A largely helical surface that mixes leucine, alanine and proline with lysine and glutamate poses a double problem: a binder has to cover nonpolar side chains while accommodating the charges beside them. The site examined here belonged to an ImpA N-terminal domain-containing protein from Gammaproteobacteria, and the binder was an antibody Fv.

Target sequence: MNSNVLTQTIVTGSDPRGLPEFSAIREEINKASHPSQPELNWKLVASLALAIFKANGVDLHTATYYTLARTRTQGLAGFCEGAELLAAMVSHD

Starting design: VH: QVQLVQSGAEVKKPGASVKVSCKASGYTYPNDDIHWVRQAPGQGLEWMGYINLNSGDTKYAQNFQDRVTMTRDTSISTAYMELSRLRSDDTAVYYCARDLGKYPYYGIFGYWGQGTTVTVSS VL: DIVMSQSPSSLSASVGDRVTITCKSSQSLYDSDIDVNHLAWYQQKPGKSPKLLIYWGEYRASGVPDRFSGSGSGTDFTLTISSLQPEDFATYYCQQNYDDVTFGQGTKLEIK

Computed backbone of the complex, before any changes:
């Protein structure tokens, strides 16, 4: 379980869609719809998400990508970390 | 598409100053830092500092602090680097470069100008 | 300032060879806030501007072929070219962006 995200900042974030980090996440995710289906760099997606959390707070769009990325890199432990983050955001609101 | 177009080659005498321009076009990024990097003949790359095109904020590398001045003209999206009290070892190609954004992309140079050769000879 | 040291300073190799270039920093480049290392690799051919190859220690920039890979962490980093092509003979630079910017001194890769 990567505890860094849960200890760094659980501050509600604003809309990330104007951020270059978010565009980079979207660009990486969009590779999955490419016919060749190149291997997605889930570690990069996780790091970009952490950068958004640090600069912008934790928003639901980015937290969902983070959970997906951590699930792909850490399996069940990553999914649990992501689920805990999402649950904290919903409880906070 | 981001493009950086630099002014043409310069020949200067020791003690003079040189001012190199870098025009940015195709801009879509929120961060407007233009960095300057030089390369003496047969040598490596040396970072000189940056200027933000919007705010005019600068940061200079320690070795250039007392001789470099960076300015900009926002109306034409152009950054300038002026190096004063030129010496023969300032002979180099001077590049402008744009990073991929502010932190965490600060200092990752995805876009480079074509370079401006400055020759300092007696 | 963070000092960047590359090894070797020059290297001769043949098309098809696997090549490694190392880079060492005087301080850790690891950013625990976002789990990346602030290290980049550039390729430069004679008379040309540098071209970004690798950022954050391990991620290929857009359009960079799969034969280029970056690895390492903290203070020790490696650029690997898995099967040299004729167009790969160039000078390679590492660069830190942890505290301002400094470059390694470069590694010239020549055809044997």
């Amino acid at each position: 379980m990567n505890s860094n995200v849960l200890t760094q900042t659980i501050v509600t974030g604003s809309d990330p869609r104007g951020l270059p980090e978010f565009s980079a996440i979207r660009e990486e995710i969009n590779k999955a719809s490419h016919p060749s289906q190149p291997e997605l760099n889930w570690k990069l997606v996780a790091s970009l998400a952490l950068a958004i959390f640090k600069a912008n707070g934790v928003d639901l769009h980015t937290a969902t990508y983070y959970t997906l990325a951590r699930t792909r890199t850490q399996g069940l432990a990553g999914f649990c970390e992501g689920a805990e983050l999402l649950a904290a955001m919903v409880s906070h609101d | 598409q981001v493009q950086l177009v630099q002014s043409g080659a310069e020949v200067k005498k020791p003690g003079a100053s040189v001012k190199v321009s870098c025009k940015a076009s195709g801009y879509t990024y929120p961060n407007d830092d233009i960095h300057w990097v030089r390369q003496a003949p047969g040598q490596g790359l040396e970072w000189m500092g940056y200027i933000n095109l919007n705010s005019g904020d600068t940061k200079y590398a320690q070795n250039f602090q007392d001789r470099v001045t960076m300015t900009r003209d926002t109306s034409i999206s152009t950054a300038y680097m002026e190096l004063s009290r030129l010496r023969s070892d300032d002979t180099a190609v001077y590049y402008c470069a744009r990073d991929l954004g502010k932190y965490p992309y600060y200092g990752i140079f995805g876009y480079w100008g074509q370079g401006t050769t400055v020759t300092v000879s007696s | 300032d963070i000092v960047m040291s590359q090894s070797p300073s020059s290297l001769s190799a043949s098309v098809g060879d696997r090549v490694t270039i190392t880079c060492k920093s005087s301080q850790s480049l690891y950013d625990s806030d976002i789990d990346v290392n602030h290290l980049a690799w550039y390729q430069q051919k004679p008379g040309k501007s540098p071209k970004l190859l690798i950022y954050w220690g391990e991620y290929r920039a857009s359009g960079v072929p799969d034969r280029f890979s970056g690895s390492g962490s903290g203070t020790d980093f490696t650029l690997t070219i898995s099967s040299l092509q004729p167009e790969d003979f160039a000078t390679y630079y590492c660069q830190q962006n942890y505290d301002d910017v400094t470059f390694g001194q470069g590694t010239k890769l020549e055809i044997k």

All structures and effects on binding were computed, not measured. Residues were numbered sequentially along each chain, without an antibody numbering scheme. Each mutant was made from and compared with the current lead, initially the starting design.

Light-chain p.Glu58Gly, in CDR-L2, was predicted to impair binding severely. The glutamate had formed a salt bridge with target Lys43, whereas the mutant could not be placed reliably on the target. Loss of the charge pair was a plausible cause, although glycine may also have loosened the loop.

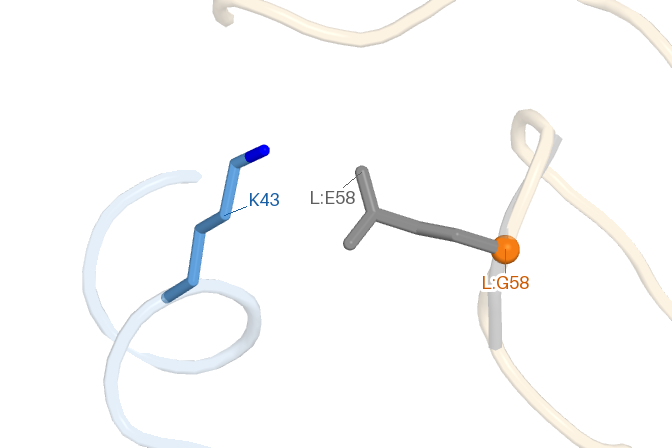
Light-chain p.Glu58Gly is overlaid on the earlier pose beside target Lys43, with the old side chain gray, the new residue orange and the target blue. Dashes in these pictures mark polar contacts in a single prediction; some don't hold up in repeat predictions, and the text doesn't count them.

With light-chain p.Tyr59Val, at the next position, the modelled interaction got much weaker. The tyrosine had rested against target Asn41 and Leu44, and no dependable complex emerged with valine. A short, branched side chain probably could not replace the broad ring.

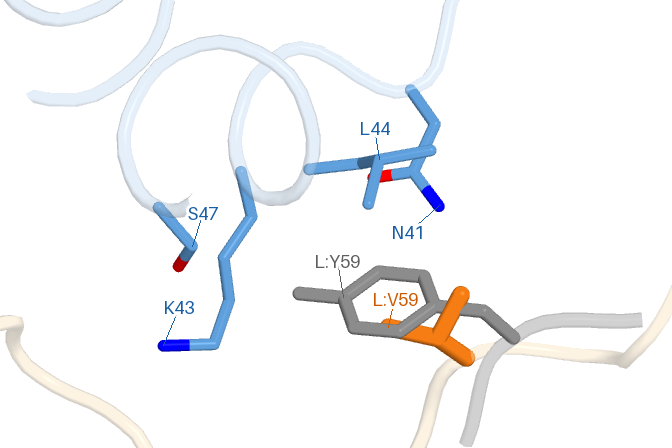
Light-chain p.Tyr59Val is shown with target Asn41, Lys43, Leu44 and Ser47.

Light-chain p.Tyr59Phe was predicted to be tolerated, without gain. Phenylalanine kept the contacts with target Asn41 and Leu44 and added Lys43, while heavy-chain Pro30 lost contact with target Pro20. The hydroxyl thus appeared dispensable, but the current lead was unchanged.

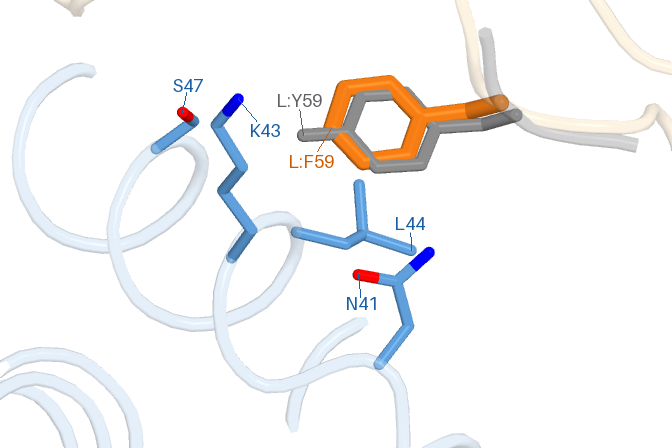
Light-chain p.Tyr59Phe is shown with target Asn41, Lys43, Leu44 and Ser47.

Heavy-chain p.Tyr106Pro, in CDR-H3, was predicted to improve binding and became the current lead. Neither residue contacted the target steadily, but the pose shifted. Light-chain Asp33 gained a backbone hydrogen bond with target Ser3, a hydrogen bond with Asn4 and contact with Val5. Heavy-chain Pro30 and Tyr103 disengaged from target Pro20 and Lys54, respectively. Proline restricts the backbone and may have acted by reshaping the loop.

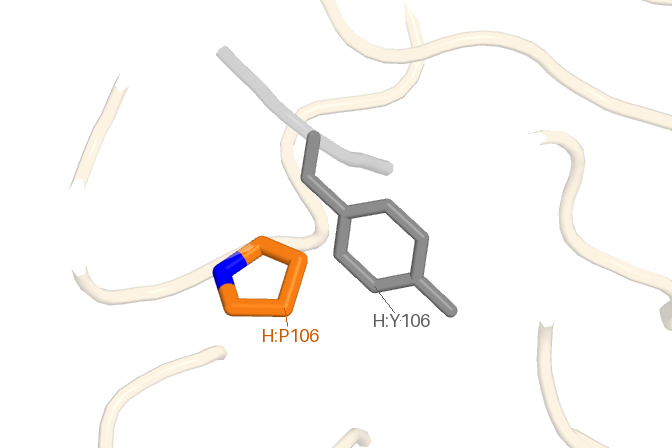
Heavy-chain p.Tyr106Pro is shown with no target residue close enough to draw.

The light-chain p.Trp56Ser mutant, altered in CDR-L2, was predicted to bind far worse. The indole had covered target Leu44 and Leu48, and the serine mutant had no trustworthy pose. A small polar side chain presumably left this hydrophobic patch of helix uncovered.

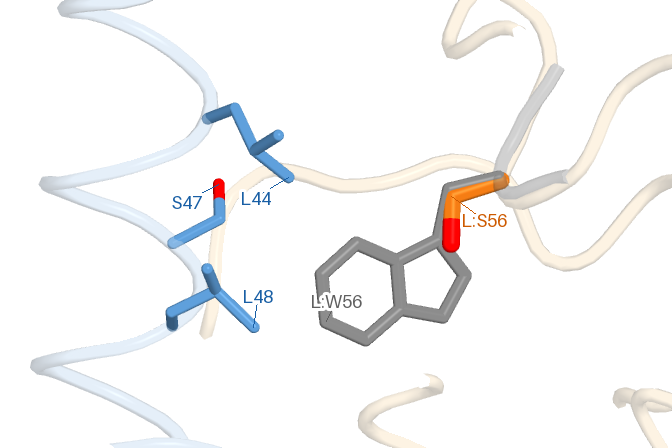
Light-chain p.Trp56Ser is overlaid on the earlier pose with target Leu44, Ser47 and Leu48.

Heavy-chain p.Lys102Ser, in CDR-H3, left predicted binding about the same and was not kept. Lysine had only grazed target Leu19, Pro20 and Glu21, and serine still brushed the latter two. Despite the nearby glutamate, the positive charge seemed to contribute little.

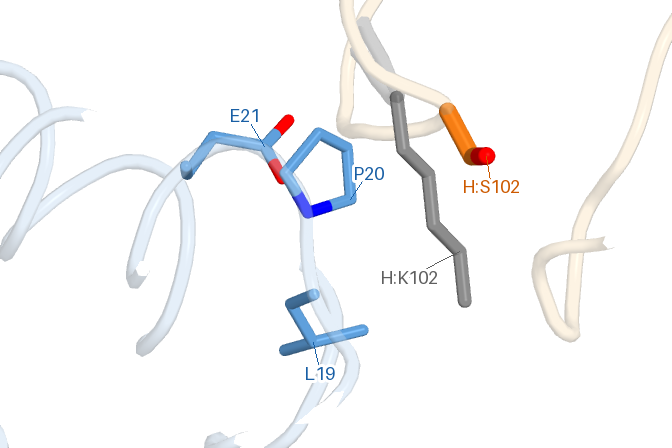
Heavy-chain p.Lys102Ser is shown with target Leu19, Pro20 and Glu21.

Light-chain p.Tyr59Leu was predicted to be highly damaging. In the current lead, the tyrosine lay against target Leu44 and hydrogen-bonded to its backbone; with leucine, no reliable binding mode was found. Given the earlier tolerance of phenylalanine, the missing ring was a likelier cause than the missing hydroxyl.

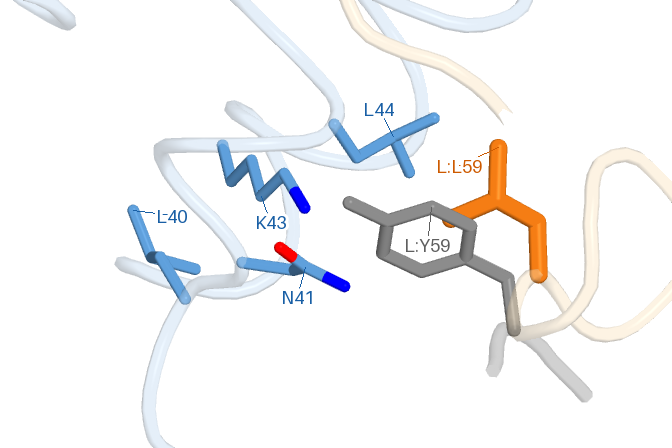
Light-chain p.Tyr59Leu is shown with target Leu40, Asn41, Lys43 and Leu44.

With heavy-chain p.Gly101Phe, in CDR-H3, the modelled interaction got stronger, and this mutant became the current lead. Glycine had scarcely reached target Pro20, whereas phenylalanine settled against Pro20, Glu21, Ala24 and Leu48. Heavy-chain Tyr103 also gained contact with target Ala55, while light-chain Asp33 released target Ser3, Asn4 and Val5. The benefit probably came from burying a largely nonpolar surface that glycine could not cover.

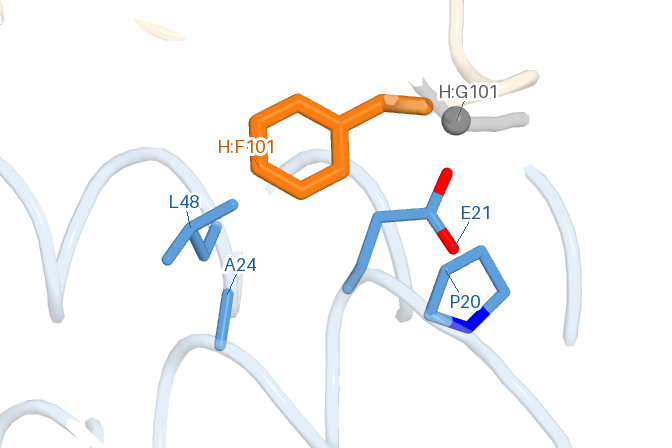
Heavy-chain p.Gly101Phe is shown with target Pro20, Glu21, Ala24 and Leu48.

Light-chain p.Tyr59Leu, repeated in this background, was predicted to impair binding, though less severely than before. Leucine retained target Leu44 but not Asn41, and light-chain Tyr55 lost its own contact with Leu44. Target Lys54 gained a salt bridge with light-chain Asp31 and contact with heavy-chain Pro104, and light-chain Asp35 reached target Met1. These additions apparently did not make up for the ring.

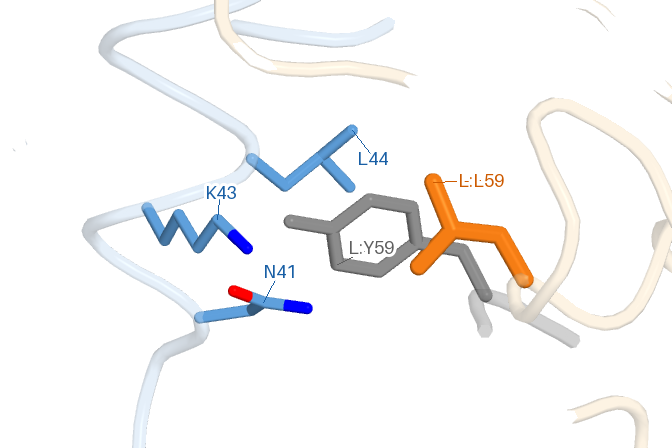
Light-chain p.Tyr59Leu is shown with target Asn41, Lys43 and Leu44.

The light-chain framework mutation p.Tyr55Phe was predicted to be neutral and was not carried forward. Either ring lay against target Leu44, suggesting that this contact did not need the hydroxyl. A new contact between heavy-chain Tyr29 and target Leu19 brought no evident benefit.

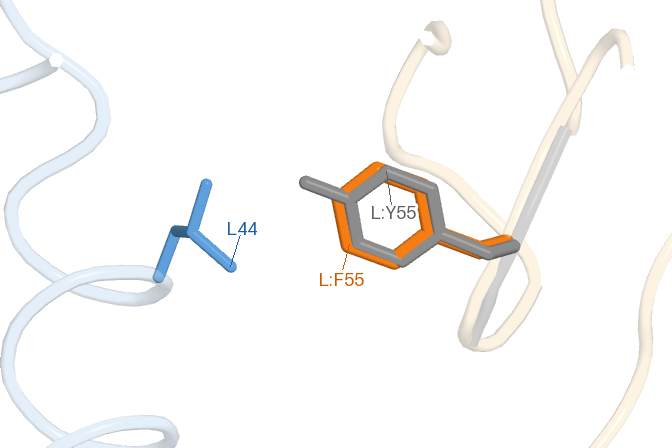
Light-chain p.Tyr55Phe is shown with target Leu44.

Light-chain p.Tyr59Phe, now made in the current lead, was predicted to bind about equally well, so tyrosine stayed. Phenylalanine preserved the contacts with target Asn41 and Leu44, and both it and light-chain Glu58 gained packing against target Lys43. The contrast with leucine again pointed to aromatic shape over hydrophobicity alone.

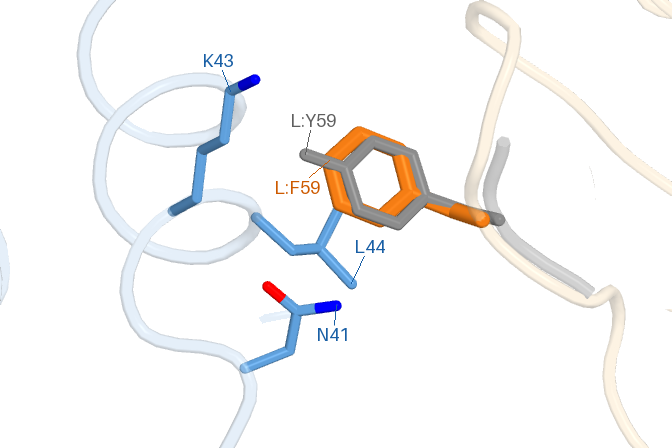
Light-chain p.Tyr59Phe is shown with target Asn41, Lys43 and Leu44.

Heavy-chain p.Tyr103Ala, in CDR-H3, was predicted to be tolerated but was not adopted. Alanine kept the backbone hydrogen bond and packing with target Glu21 and touched Ala51 instead of Ala55. A main-chain bond needs no ring, which may explain why so large a truncation mattered little.

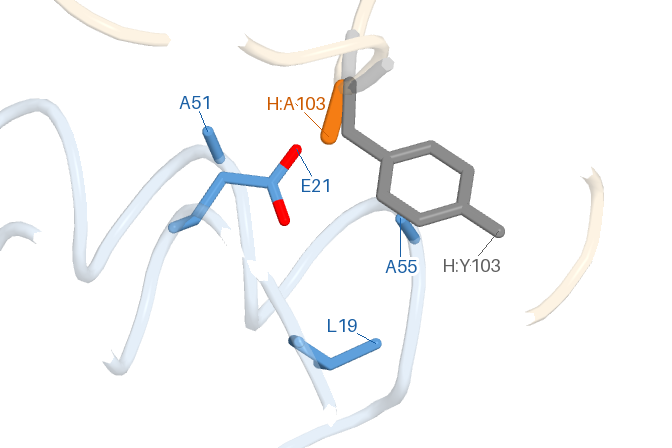
Heavy-chain p.Tyr103Ala is shown with target Leu19, Glu21, Ala51 and Ala55.

After light-chain p.Ser32Trp, in CDR-L1, the modelled interaction was essentially unchanged, and serine was retained. Serine had made no stable target contact, and tryptophan only skimmed target Asn2. The added bulk apparently found little to bury at this edge.

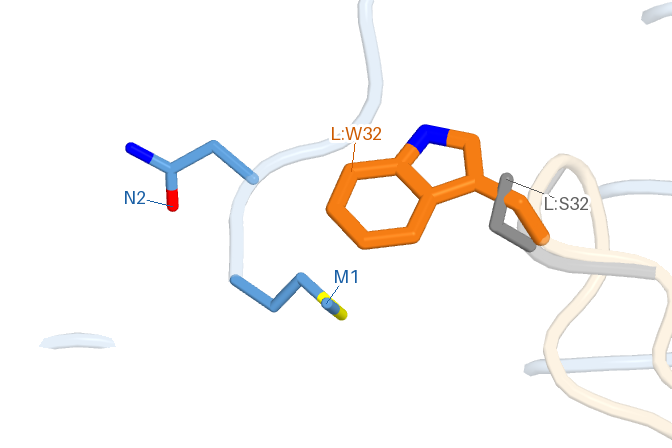
Light-chain p.Ser32Trp is shown with target Met1 and Asn2.

Light-chain p.Asp35Ile, in the same loop, was predicted neither to improve nor to impair binding. Aspartate had made glancing contact with target Lys43 and Ser47, while isoleucine formed a backbone hydrogen bond with Ser47 and leaned on Leu50. Heavy-chain Tyr29 also reached target Leu19. The contacts did not explain the lack of gain, and the mutation was not kept.

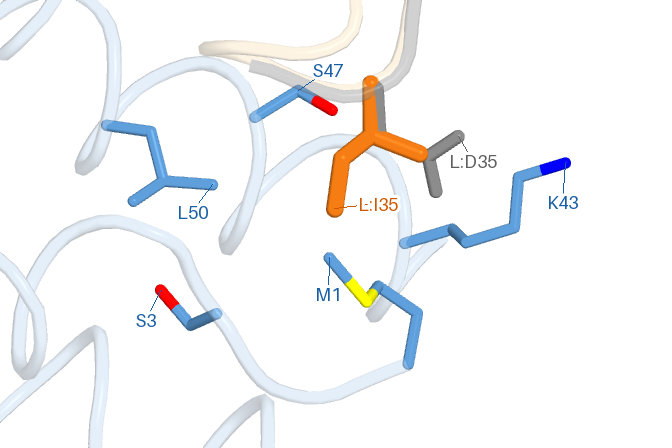
Light-chain p.Asp35Ile is shown with target Met1, Ser3, Lys43, Ser47 and Leu50.

Heavy-chain p.Tyr29Ser, in CDR-H1, was predicted to be tolerated and left the current lead in place. The tyrosine had rested on target Pro20, whereas serine made no lasting contact. Either the ring contributed little, or a new backbone hydrogen bond between light-chain Asp33 and target Ser3 offset its loss.

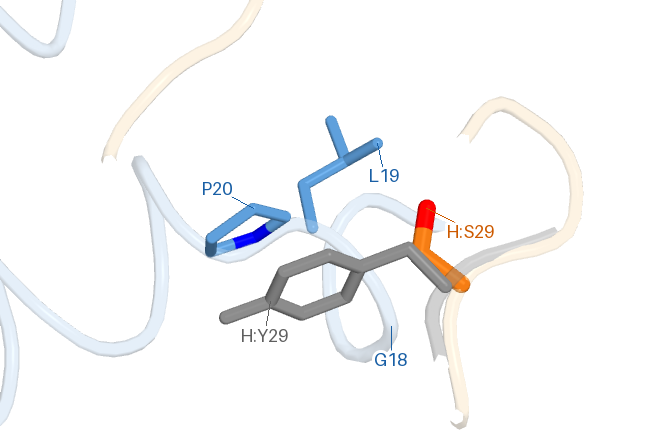
Heavy-chain p.Tyr29Ser is shown with target Gly18, Leu19 and Pro20.

The heavy-chain p.Phe101Asp mutant was predicted to bind worse. Of the phenylalanine's target partners, Pro20, Glu21, Ala24 and Leu48, aspartate kept only a faint contact with Pro20. Heavy-chain Lys102 and Tyr103 lost their backbone hydrogen bonds to target Glu21, although Lys102 gained a salt bridge with target Glu27 and heavy-chain Pro104 replaced Tyr103 against Glu21. A carboxylate was probably ill suited to a nonpolar patch bordered by glutamate.

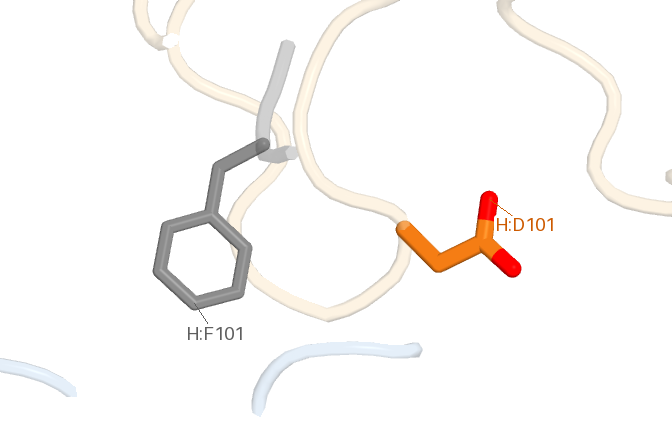
Heavy-chain p.Phe101Asp is shown with the earlier binder overlaid on the new pose and no target residue close enough to draw.

Heavy-chain p.Tyr29Phe made no appreciable difference to predicted binding and was not retained. Both rings contacted target Pro20. Together with the serine mutant, this suggested a permissive position.

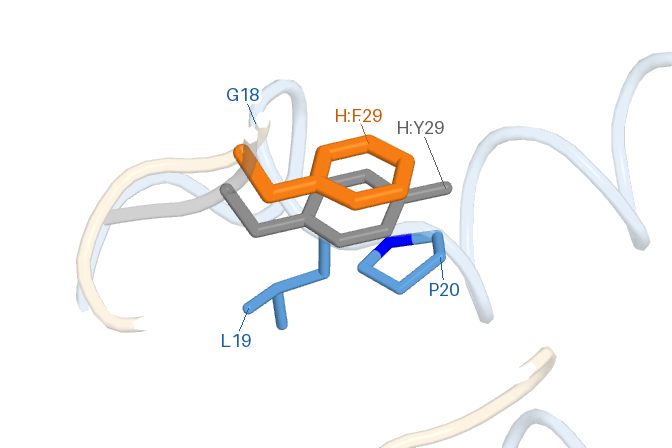
Heavy-chain p.Tyr29Phe is shown with target Gly18, Leu19 and Pro20.

The best-ranked design in the series carried heavy-chain p.Tyr106Pro and p.Gly101Phe. It was predicted to bind far better than the starting design, with moderate confidence in the modelled interface.

Final design: VH: QVQLVQSGAEVKKPGASVKVSCKASGYTYPNDDIHWVRQAPGQGLEWMGYINLNSGDTKYAQNFQDRVTMTRDTSISTAYMELSRLRSDDTAVYYCARDLFKYPYPGIFGYWGQGTTVTVSS VL: DIVMSQSPSSLSASVGDRVTITCKSSQSLYDSDIDVNHLAWYQQKPGKSPKLLIYWGEYRASGVPDRFSGSGSGTDFTLTISSLQPEDFATYYCQQNYDDVTFGQGTKLEIK

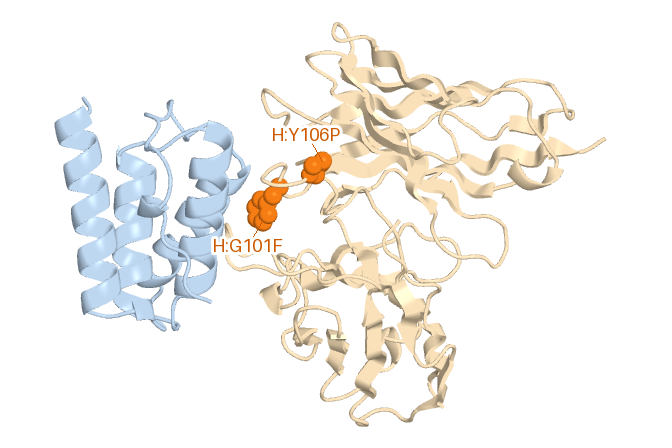
The final complex is shown with the target pale blue, the binder pale orange and the side chains that differ from the start as orange spheres.

Overall, the predictions favored aromatic cover for the target's nonpolar helical surface: heavy-chain Phe101 over target Pro20, Ala24 and Leu48, light-chain Trp56 over target Leu44 and Leu48, and tyrosine or phenylalanine at light-chain position 59 against target Asn41 and Leu44. They also favored acidic light-chain Glu58 opposite target Lys43, and proline at heavy-chain position 106, probably for loop shape. The final model additionally paired light-chain Asp33 with target Lys54 and light-chain Ile34 with target Ser47, Leu50 and Ala51, although neither position was varied.

Side-chain identity mattered less at heavy-chain positions 102 and 103, which hydrogen-bonded to target Glu21 through the backbone, and the substitutions tried at heavy-chain position 29 and light-chain positions 32, 35 and 55 were neutral. The predictions argued against glycine or aspartate at heavy-chain position 101 and, in the light chain, against shrinking Trp56, removing the Glu58 side chain or exchanging the ring at position 59 for an aliphatic group.